# Side-chain substitutions in a minibinder against archaeal Endonuclease V

The target was Endonuclease V from Archaea.

Target sequence: MNDSFETLEHIGGVDASYRDRHAYGSCVVLNRAMDVLEVATSMTKVTFPYIPTFFSYHEFPVVKEAVQKVKTRIDLLFVDGNGLIHPRLGFASHLGIAVDLPTIGVAKNLLCGNLPRKPKEVGETQPVRLNDEVVGYAAKTYKTANPIYISPGHRISLDSARRITFDFCEYKLPEPIRNAHKESKRLRSHSM

Starting minibinder: MNARQQRIYEKYRKSFLPEYEAVVAQWQQAVMDGDDKRANALADKQWRMLKQYRKTVEKIEAM

All structures and outcomes described here were computed, and none was measured.

## The aromatic patch around target Phe54

The first step combined W27I and Q28M in the binder's first helix, where Trp27 lay against target Ile51 and Tyr57, and Gln28 against Tyr57. The variant ranked higher and became the incumbent, the design to which subsequent substitutions were applied. Ile27 met target Phe54 and Tyr57, while Met28 reached Phe48. Nonpolar side chains plausibly suited this aromatic surface, although neither could be credited alone.

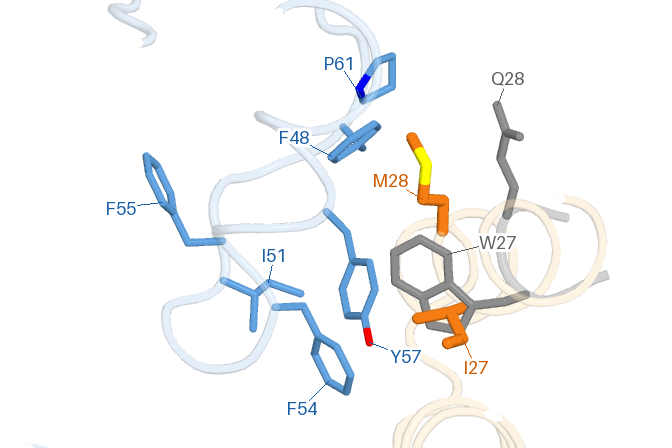
W27I and Q28M near target Phe48, Phe54 and Tyr57, with old side chains gray, new ones orange and target residues blue. Throughout, dashed lines are the polar contacts of just the one model drawn; the text goes by what most predictions agree on, which may be fewer bonds.

M28F and V31Y replaced the methionine beside target Phe48 and a valine touching Ile51 and Phe54. Predicted affinity decreased. Phe28 still met Phe48, but Tyr31 and binder Ala39 both lost Phe54, suggesting that the added rings fitted less well.

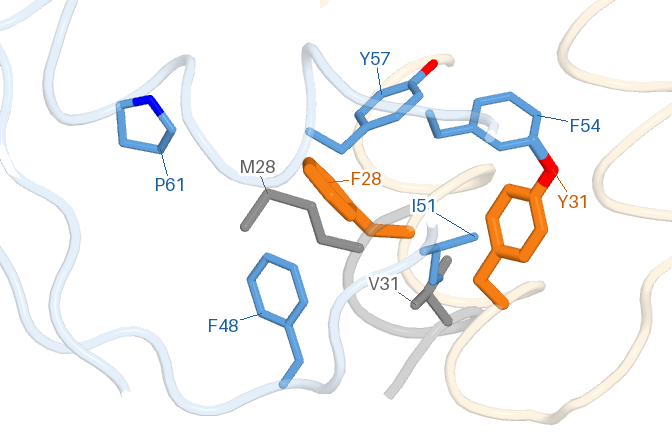
V31Y and M28F beside target Phe48, Ile51 and Phe54.

## The surface around target Leu89 and His94

Next came M28E, K45R and L50Q. Binder Met28 touched target Phe48, Lys45 had no stable partner, and Leu50, on the second helix, rested on Leu89, His94 and Ile97. The result was a large predicted gain and a new incumbent. Glu28 kept Phe48, Arg45 remained unengaged, and Gln50 kept Leu89 and Ile97. Binder Tyr20 gained target Ile97, and Asn40 hydrogen-bonded to Arg88. The helices may have settled more favorably, but the responsible substitution was not isolated.

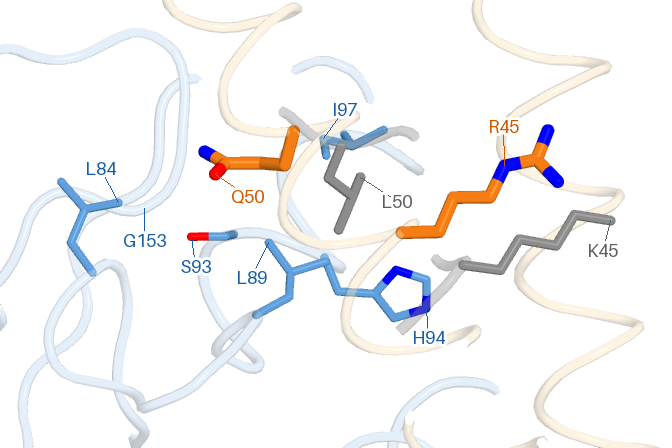
L50Q and K45R, with target Leu89, His94 and Ile97.

M1E, F16W and Y20L altered two residues that grazed target Arg155 and Ile97, respectively, and a tyrosine that covered Leu89, His94 and Ile97 and hydrogen-bonded to His94. The variant ranked far lower and could not be placed reliably. Losing the tyrosine's ring and hydroxyl was one plausible cause.

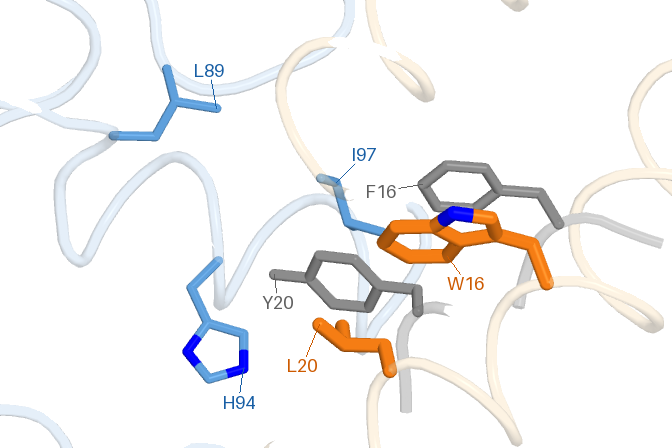
Y20L and F16W near target Leu89, His94 and Ile97.

In E28I, A43R and R45A, the outgoing glutamate touched target Phe48, the alanine touched Phe54 and Arg88, and the arginine had no regular contact. Predicted affinity fell. Ile28 only brushed target Tyr57, and Arg43 brought positive charge close to Arg88, which lost its hydrogen bond from binder Asn40. Repulsion may have contributed.

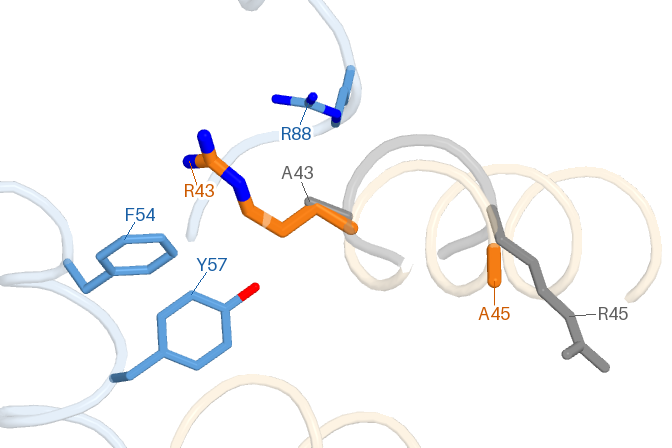
A43R and R45A, with target Phe54, Tyr57 and Arg88.

E28Q and Q50L removed the charge beside target Phe48 and restored leucine where glutamine had met Leu89 and Ile97. This produced a large predicted loss. Gln28 retained Phe48, while Leu50 exchanged Ile97 for His94. Together with the third step, this favored the pairing of Glu28 and Gln50 without separating their effects.

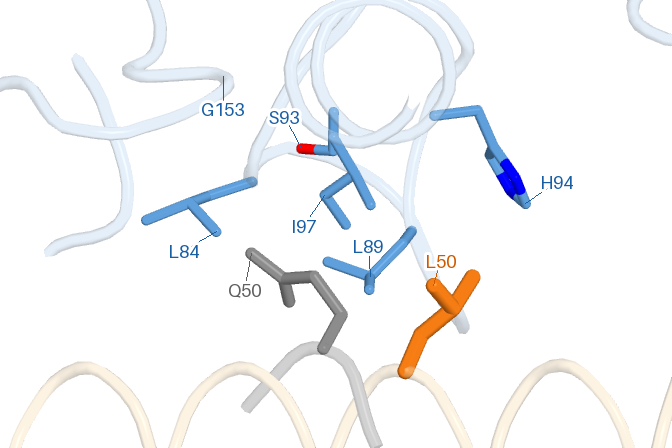
Q50L among target Leu89, His94 and Ile97.

## The two ends of the interface

E28R reversed the charge next to target Phe48, and V57P replaced a valine that skimmed Arg155. The pair was predicted to be harmful. Arg28 added contact with target Pro61 and a hydrogen bond to the Tyr57 backbone, while Pro57 had no lasting contact. Proline may have disrupted the second helix, or the lost carboxylate may have mattered.

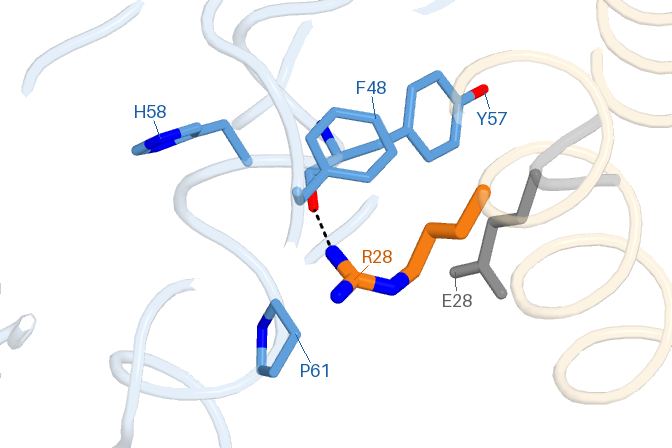
E28R beside target Phe48, Tyr57 and Pro61.

The following step introduced Y9W, V31L and E61D. Binder Tyr9 hydrogen-bonded to target Asp100 and lay against Arg155, Val31 touched Phe48 and Phe54, and Glu61 lightly contacted the target's N-terminus. Predicted affinity decreased sharply. Trp9 preserved the tyrosine's interactions, Leu31 added target Tyr57, and Asp61 disengaged. These modest differences did not explain the decline.

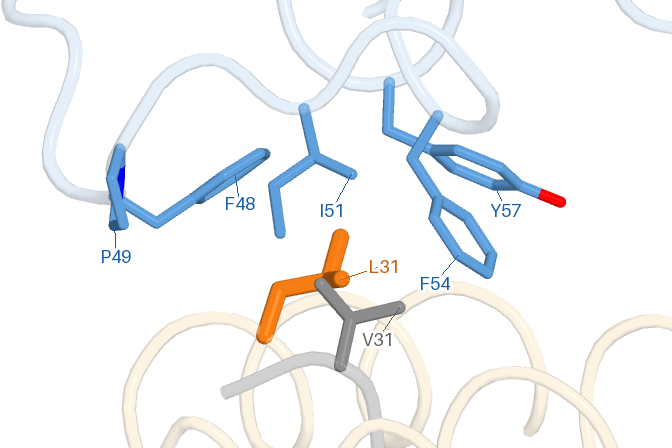
V31L with target Phe48, Phe54 and Tyr57.

R13I, E28Y and N40W replaced three charged or polar side chains. Binder Arg13 formed a salt bridge with target Asp100 and hydrogen bonds to the backbone of Ile97 and Ala98; Glu28 touched Phe48, and Asn40 hydrogen-bonded to Arg88. The design ranked much lower, with no dependable binding mode. Isoleucine could supply none of the arginine's polar interactions, though either aromatic substitution might also have interfered.

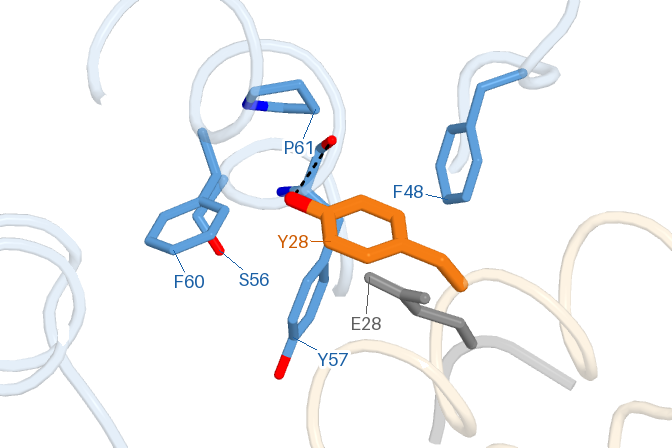
E28Y near target Phe48, Tyr57 and Pro61.

## The loops bearing target Phe54 and Arg88

I27W alone returned tryptophan to the position where isoleucine touched target Phe54 and Tyr57. Predicted affinity rose greatly, and the variant became the incumbent. The binder shifted, placing Trp27 against Phe54 and Arg88, a setting that probably suited a broad ring able to meet both aromatic and cationic groups. Binder Tyr9 gained a hydrogen bond to target His154, while Tyr20 lost its bond to His94. Since Trp27 had different partners in the starting design, its value apparently depended on the surrounding substitutions.

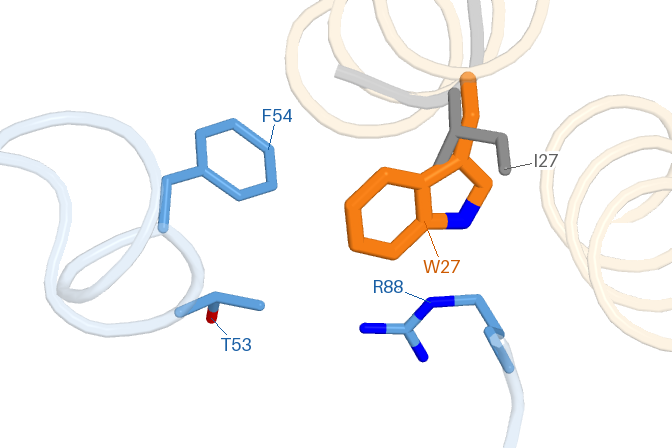
I27W near target Phe54 and Arg88, with the old binder superposed on the new pose.

V31N exchanged a valine resting on target Phe54 for a similarly sized amide. It was predicted to be harmless, ranking about level with the incumbent, which was retained. Asn31 maintained the contact, suggesting tolerance of polarity here, although binder Arg54 lost its salt bridge to target Glu133.

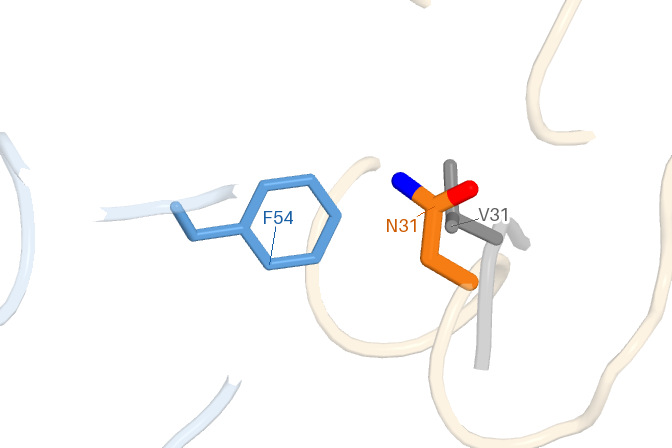
V31N against target Phe54.

## The target's His94 helix and N-terminus

Y20D and V57T replaced the ring lying on target Leu89 and His94 and the valine at the fringe of Arg155. A large predicted loss followed, and the binder's placement became uncertain. A short carboxylate would cover this surface poorly, consistent with the earlier Y20L variant, but neither step changed Tyr20 alone.

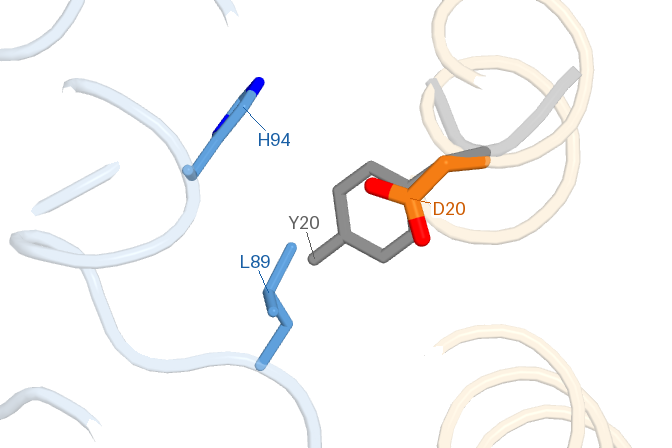
Y20D beside target Leu89 and His94, with the variant superposed on the earlier pose.

E58F changed a glutamate that contacted target Met1 and hydrogen-bonded to its backbone. Predicted affinity fell steeply. Phe58 merely grazed target Asn2, and the salt bridge from binder Arg54 to Glu133 disappeared. Because that bridge had been dispensable in V31N, the lost hold on Met1 was the likelier cause.

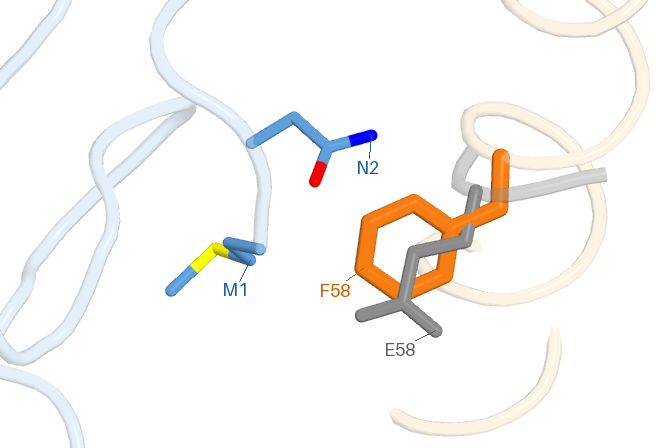
E58F near target Met1 and Asn2.

L17I moved the branch point of a side chain nestled against target Ile97 and Ala98. The variant ranked far below the incumbent. Ile17 scarcely reached Ile97 and the binder shifted, with Tyr9 trading its hydrogen bond to target His154 for one to Arg155. Branching nearer the backbone probably spoiled a close fit.

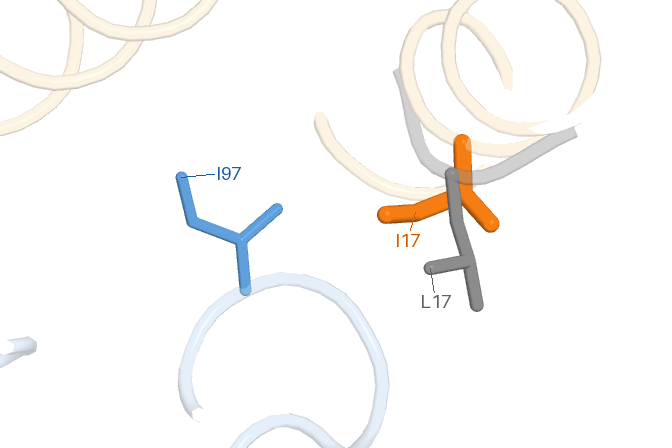
L17I beside target Ile97, with the old binder superposed on the new pose.

E21Q neutralized a glutamate that touched and hydrogen-bonded to target His94. This was predicted to be very harmful, and no reliable complex emerged. As the side chain's size hardly changed, the carboxylate's charge or its strength as a hydrogen-bond acceptor appeared important.

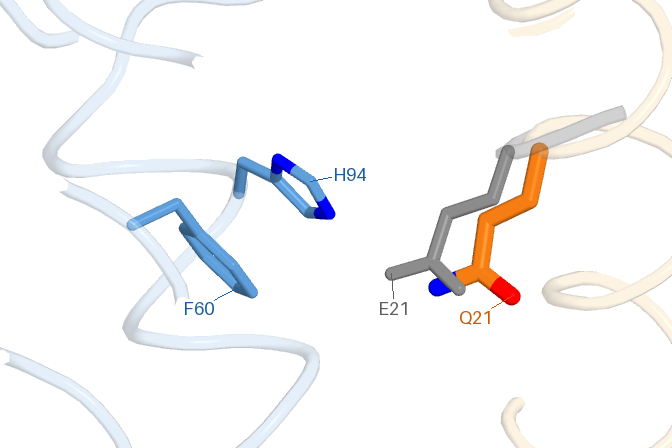
E21Q near target Phe60 and His94, with the variant superposed on the earlier pose.

## Contacts along both binder helices

R13I, E28Q and M32R were then combined. Binder Arg13 engaged target Asp100 and Ile97, Glu28 now lay on Phe54 and Tyr57, and Met32 touched Ile51. Predicted affinity decreased greatly, leaving no trustworthy pose. The recurrence of this result with R13I pointed to the arginine's polar interactions, although both such variants also lacked Glu28.

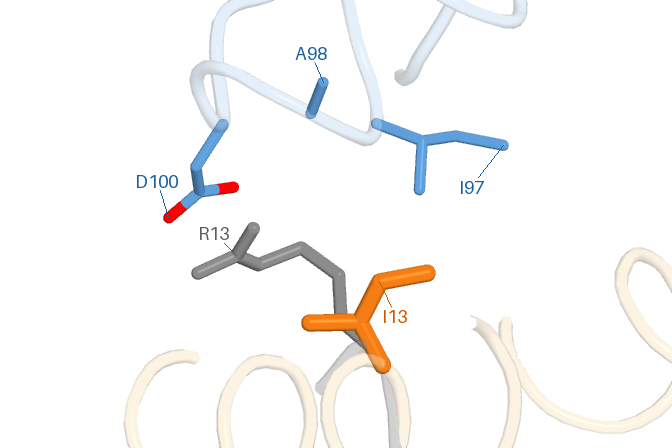
R13I near target Ile97, Ala98 and Asp100, with the variant superposed on the earlier pose.

W27Y and R54Y replaced the tryptophan spanning target Phe54 and Arg88, and an arginine that touched Met1 and Leu84 and paired with Glu133. The outcome was a large predicted loss. Tyr27 kept only Arg88, while Tyr54 gave up the salt bridge but added target Leu89 and hydrogen bonds to Ser93 and the Gly153 backbone. These additions apparently could not offset what the two substitutions removed.

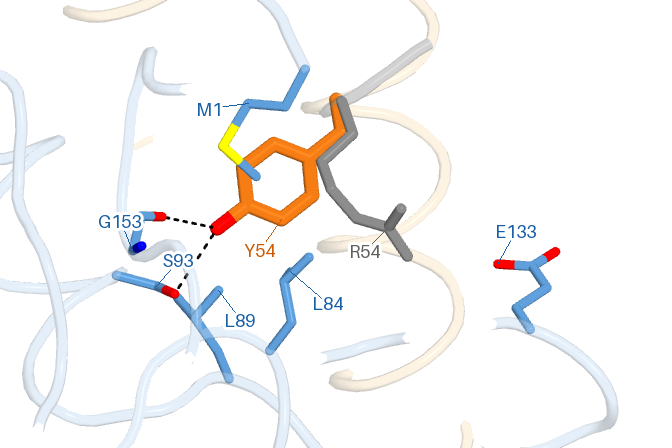
R54Y among target Leu84, Ser93, Glu133 and Gly153.

## The interface as a whole

The best design overall came from the tenth step. It ranked far higher than the start, had a confidently predicted interface, and carried the net substitutions Q28E, K45R and L50Q.

Final sequence: MNARQQRIYEKYRKSFLPEYEAVVAQWEQAVMDGDDKRANALADRQWRMQKQYRKTVEKIEAM

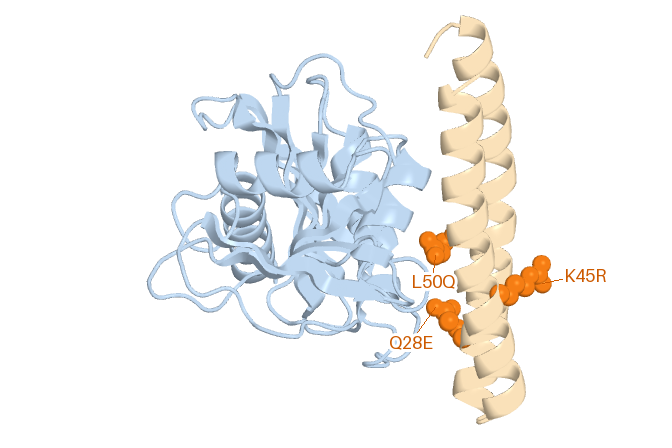
The final complex, with the target pale blue, the binder pale orange and side chains differing from the start as orange spheres.

The clearest preferences in the predictions came from single substitutions. They favored tryptophan at binder position 27 against target Phe54 and Arg88, leucine at 17 against Ile97 and Ala98, glutamate at 21 for His94, and glutamate at 58 for the backbone of Met1. Position 31 accepted either valine or asparagine.

Combined substitutions gave less certain support to binder Arg13 for target Asp100, an aromatic Tyr20 over Leu89 and His94, and Glu28 together with Gln50. The predictions disfavored isoleucine at 17, an amide at 21 and phenylalanine at 58. More tentatively, they argued against positive charge at 43 beside target Arg88, proline in the second helix, and larger side chains at 31. Overall, they favored closely fitted nonpolar contacts flanked by specific polar partners over simply adding hydrophobic bulk.